Q: What surface does this 64-residue minibinder cover on its target, an ASCH domain-containing protein from Bacillaceae?

The target is: MIHFMGLNENPFQLIRQGDKLYEIRLNDTKRKRLRKGDQIEFTCLPDKRETLLVDILDLRTFVSFDQLFKTIPKEDLAKENCSHEELLNSTYQIYTKEQENKWGALAIQISLSSRFFPLRTIFSS

The starting binder is: NPGPPSPERRAEYQERVFELNDLREDILMIILREGGPAAAQALRPIIEAAIDEAKRQVAEELLQ

Backbone model:
């Protein structure tokens, strides 16, 4: 099953580069539909011109974002340069404490899907 | 009133609510990135109120 979510350009590029291994969200009713082995199509905000397809490797639920940030390594969130308080403050600009209390937090372990990889010789760089 | 809404109307309502919740998150993510924490803090109540009103209107449309 493919799920659809928006994502700002910086975390979008970090997933594309393989540097961001977890995405975090409120564990609301829509997120409770996610299953290990499903896919997510992220749409790059705000222009919505690019998408990425990822596989869901694991789903971890927490009673709070505080617990989530104490458990998931900052490196796997690509947030190693942020303090714990900075992570919480940014999160609470999007979600309220009431929403957190009602739904809890979700960490989604992801990896890029290579299901449709064009057959071309990549000379890389 | 013609009675309780059908299962199909309730399911449509829920999908519209999912779309509005995603819009809320997308808007707040954009404001935080482009305007920073102060802009997000200032605008969040306004965005929440607009989304809540849109949900109320969808409920009125589909669940009456």

A: Its first helix spans a basic patch (target R25, K30, R31 and R33) and hydrophobic surfaces at target I94, Y95, L45 and P46. All structures and binding changes here are computed, not measured. Each variant builds on the incumbent, the best design so far.

Q: Binder E25 forms salt bridges with target R25 and R31 and hydrogen-bonds to target Y95; binder L28 touches target I94. What does E25D/L28M do to affinity?

A: It reduces predicted affinity, so the starting design stays. No reliable pose emerges; perhaps the shorter aspartate cannot reach glutamate's partners.

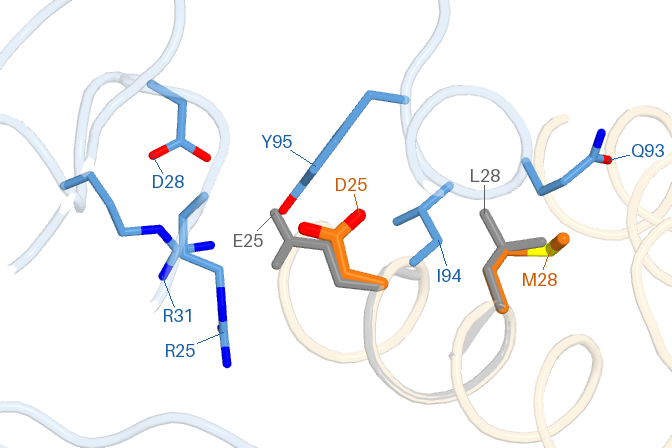
E25D/L28M overlaid on the earlier pose near target R25, R31, I94 and Y95, with old side chains gray, new ones orange and target residues blue. Each close-up shows one of several predicted models, with close polar atoms joined by dashes; some don't hold up in repeat predictions, and the text doesn't count them.

Q: Binder A40, on the second helix, grazes target Q93. Is A40T worse at binding than the incumbent?

A: No, it is predicted to be better, and is kept. The larger threonine rests against target Q93, and binder R44 gains a hydrogen bond to that residue's backbone, probably steadying this helix.

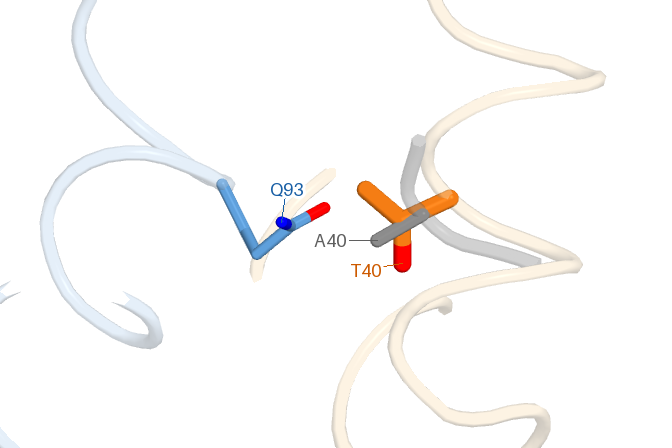
A40T beside target Q93.

Q: Binder N1, in a loop, has no lasting target contact. Is N1P a poorer binder?

A: No, it is modelled as equivalent and is not adopted. Proline makes no lasting contact either.

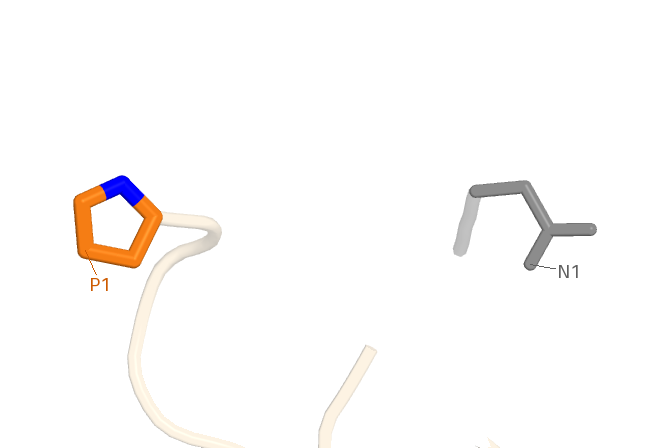
N1P, with the old binder overlaid on the new pose and no target residue nearby.

Q: Binder I30 touches target L45 and P46; binder L32 touches target Q93 and I94. Is I30Q/L32M worth synthesizing for tighter binding?

A: No, it is expected to bind far worse, and its placement is uncertain. Polar glutamine may suit that hydrophobic surface poorly, though either substitution could be responsible.

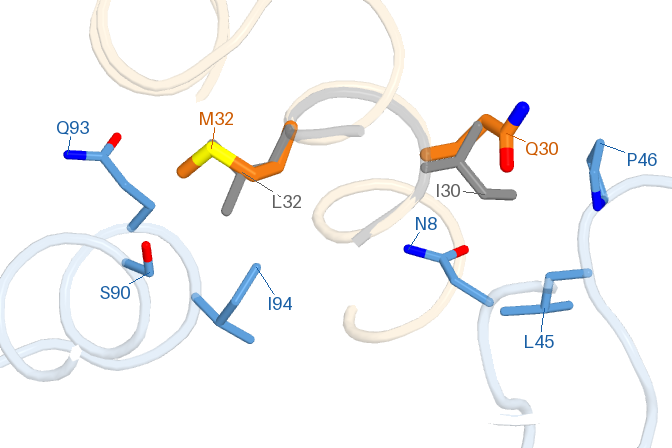
I30Q/L32M on the earlier pose, near target L45, P46, Q93 and I94.

Q: Binder E25 still engages target R25, R31 and Y95. Is E25M deleterious?

A: Yes, severely so in the prediction, with no dependable pose. Methionine presumably gives up the salt bridges and hydrogen bond without enough packing in return.

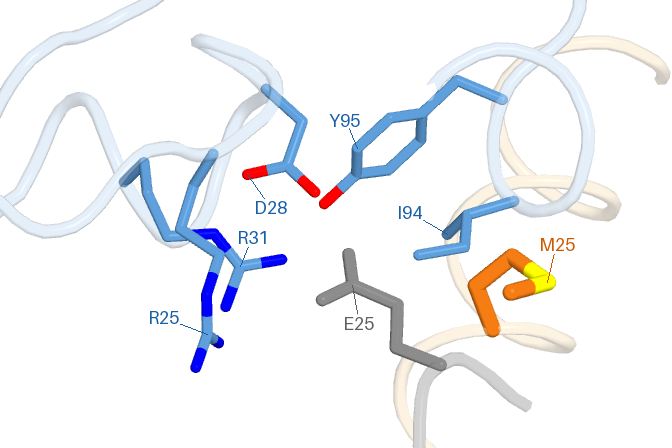
E25M near target R25, R31 and Y95.

Q: Binder E15 pairs with target R33, binder F18 lies against target T29, K30 and R33, and binder R44 hydrogen-bonds to the target backbone at Q93 and I94. What does E15D/F18Y/R44K do to binding?

A: It greatly weakens predicted binding and leaves the pose unresolved. Even conservative substitutions alter reach and hydrogen bonding, but none can be singled out.

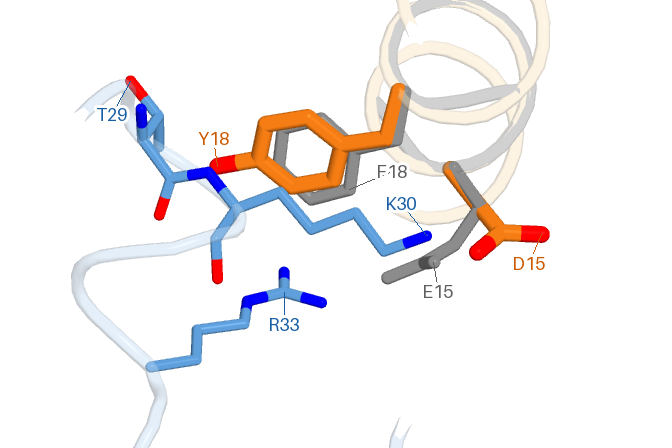
E15D/F18Y on the earlier pose, near target T29, K30 and R33.

Q: Binder D22 pairs with target K30 and R31, binder E25 with target R25 and R31, and binder L28 touches target I94. How does D22E/E25K/L28W affect affinity?

A: Computed affinity falls sharply, with no trustworthy pose. The basic patch may repel lysine, and tryptophan may crowd the interface.

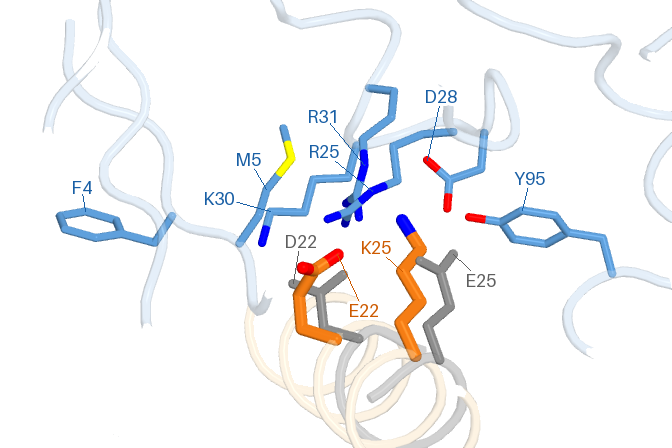
D22E/E25K on the earlier pose, near target R25, K30 and R31.

Q: Binder R33 now only brushes target N8 and E9, while binder T40 rests on target Q93. Does R33Y/T40R bind worse than the incumbent?

A: Yes, far worse by prediction. Arginine may be too bulky where threonine fits, but without a credible pose that is a guess.

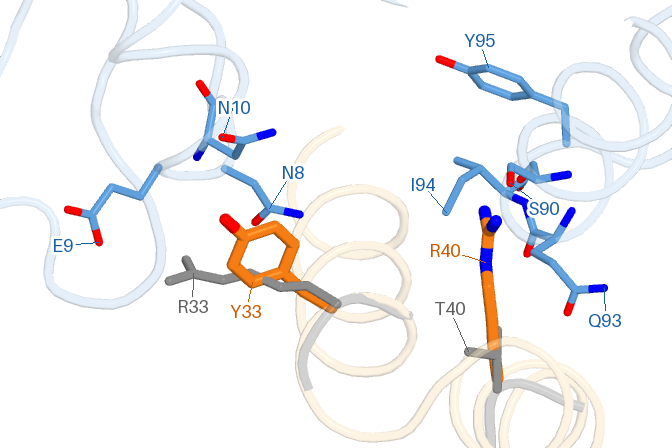
R33Y/T40R on the earlier pose, near target N8, E9 and Q93.

Q: Binder P37 skims target Q93, and binder E25 holds target R25, R31 and Y95. Is E25D/P37M a poorer binder?

A: Yes, it is modelled as much poorer, with no settled placement. Both variants containing E25D lose, which casts suspicion on the shorter acid, though neither isolates it.

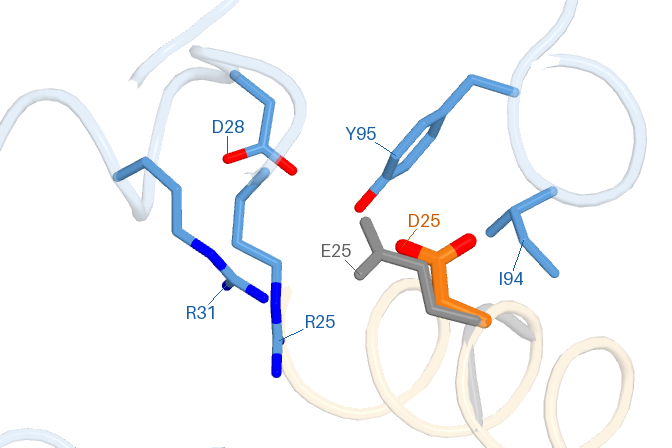
E25D on the earlier pose, near target R25, R31 and Y95.

Q: Binder P4 has no stable contact, binder F18 covers target T29, K30 and R33, and binder L32 meets target Q93 and I94. Is P4N/F18D/L32A worth synthesizing?

A: Likely yes: predicted binding is far better, and it becomes the incumbent. Binder D18 hydrogen-bonds to target T29, touches target K30 and pairs with target R33, which loses its salt bridge to binder E15. Binder A32 retains only target Q93, and binder N4 stays free. Binder Q14 and R44 gain contact with target T29 and T96, respectively. An acid plausibly suits this basic patch better than phenylalanine, although the gain belongs to all three substitutions together.

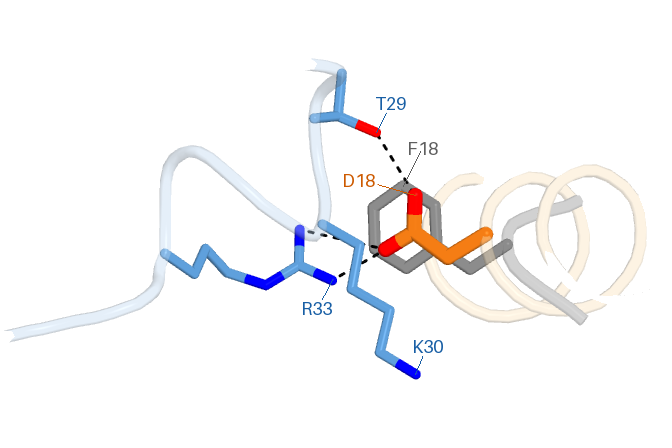
F18D beside target T29, K30 and R33.

Q: Binder L28 touches target I94, binder R33 meets target N8 and pairs with target E9, and binder E48 grazes target T96 and Q99. Is L28M/R33Q/E48D deleterious?

A: No, it is predicted to be advantageous, and all three carry forward. Binder M28 and Q33 keep target I94 and N8, respectively, and binder D48 brushes target T96. The salt bridge disappears, as does binder R44's hydrogen bond to target Q93, so the contacts do not explain the gain.

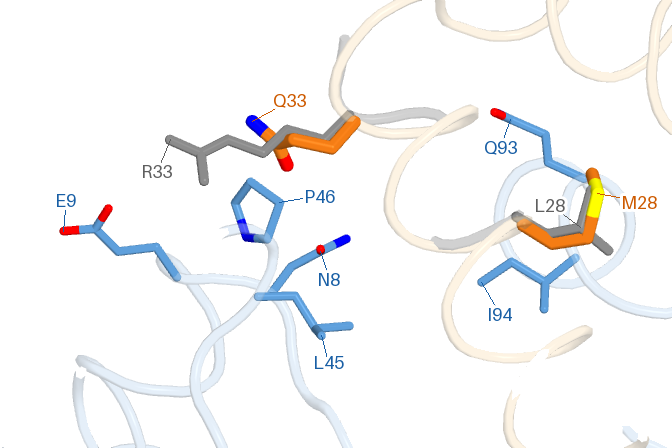
L28M/R33Q near target N8, E9 and I94.

Q: Binder Q14 touches target T29, while binder D22 and E25 between them pair with target R25, K30 and R31. What does Q14K/D22P/E25M do to binding?

A: It weakens modelled binding drastically, leaving no reliable pose. Removing two acids and adding lysine probably spoils the charge match, and proline may distort the helix.

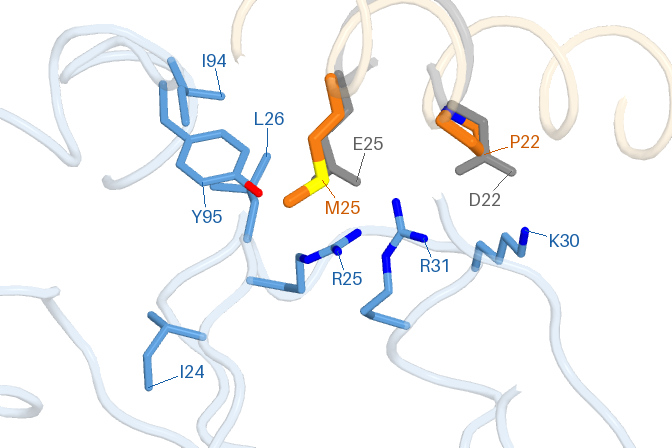
D22P/E25M on the earlier pose, near target R25, K30, R31 and Y95.

Q: Binder E25 engages target R25, R31 and Y95. Binder M29 touches target L45 and I94, and its backbone hydrogen-bonds to target N8. What does E25F/M29I do to affinity?

A: It raises predicted affinity, giving a new incumbent. Binder F25 lies against target R25, I94 and Y95. Binder I29 keeps methionine's contacts and adds packing against target L7 and N8. A flat aromatic ring may repay the lost salt bridges where flexible methionine at position 25 cannot, though isoleucine could also account for the gain.

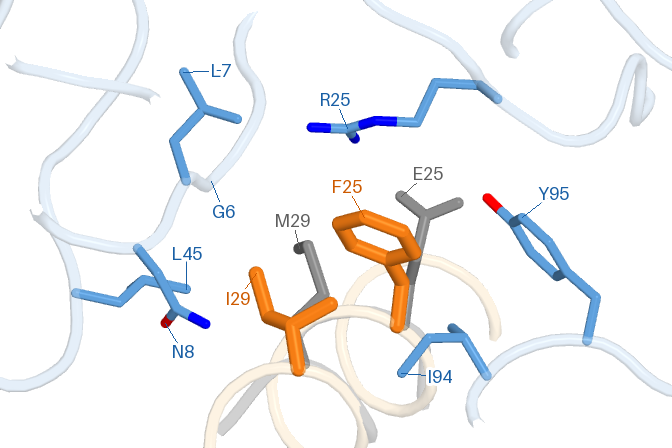
E25F/M29I among target L7, N8, R25, L45, I94 and Y95.

Q: Binder N21 hardly reaches target D28. Is N21F worse than the incumbent?

A: No, it is computed to be equivalent, so the incumbent stays. The ring meets target L26, D28, Y95 and Q99, and binder D18 packs against target T29. However, that aspartate also sits near target D28, and repulsion may offset the added packing.

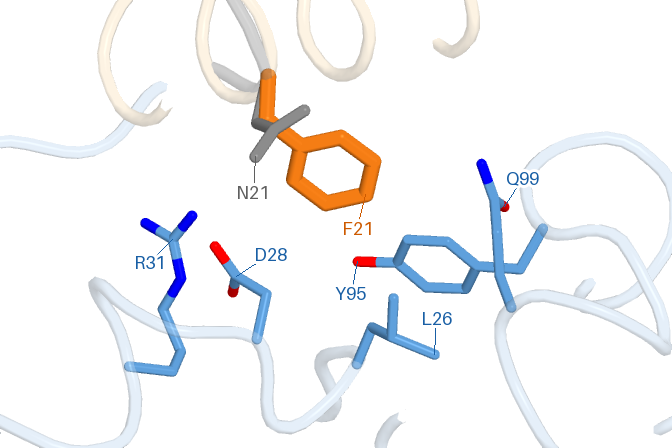
N21F near target L26, D28, Y95 and Q99.

Q: Binder R24 hydrogen-bonds to the backbone of target I94. Is R24V a poorer binder?

A: Yes, it is predicted to be poorer. Valine makes no lasting contact. Binder R44 also shifts, losing target Y92, Y95 and T96 while bonding to the backbone of target I94. The two arginines may anchor this stretch together.

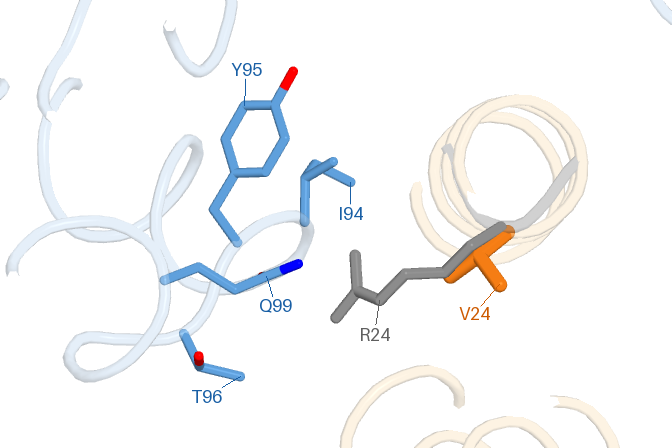
R24V near target I94, Y95 and T96.

Q: Binder D18 engages target K30 and R33, while binder R24 and M28 both contact target I94. Is D18Q/R24Y/M28L worth synthesizing?

A: No, it is expected to bind far worse. The pose changes: binder Q18 has no stable partner, binder Y24 meets target K48, and binder L28 meets target F4. Losing a salt bridge and a backbone hydrogen bond together may dislodge the helix.

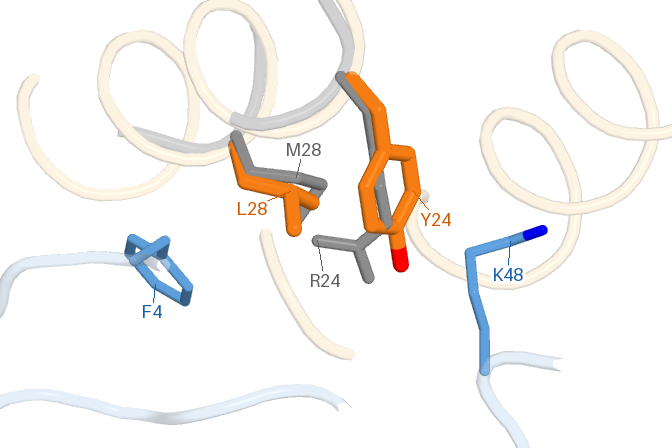
R24Y/M28L near target F4 and K48, with the old binder overlaid on the new pose.

Q: Which design is best overall?

A: The one carrying P4N/F18D/E25F/L28M/M29I/L32A/R33Q/A40T/E48D. It is predicted to bind far better than the start, with a confidently modelled interface.

Its sequence is: NPGNPSPERRAEYQERVDELNDLRFDIMIIIAQEGGPAATQALRPIIDAAIDEAKRQVAEELLQ

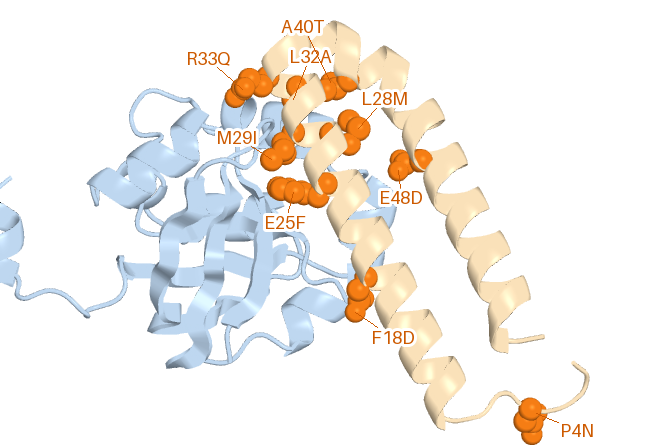
The final complex, with the target pale blue, the binder pale orange and side chains that differ from the start as orange spheres.

Q: What does this target want from a binder?

A: The predictions favor acids at binder positions 18 and 22, facing target K30, R31 and R33. Further along, they favor a hydrophobic face of binder F25, M28, I29 and I30 over target I94, Y95, L45 and P46, though the aromatic at 25 is supported only alongside isoleucine at 29. Binder R24 and R44 supply long hydrogen-bond donors to the target backbone, and binder T40 adds compact packing against target Q93.

They disfavor methionine at binder position 25 and valine at 24. Combined substitutions also cast doubt on aspartate or lysine at 25, proline at 22, glutamine at 30 and arginine at 40. Extra contact alone, as with binder F21, need not improve predicted binding.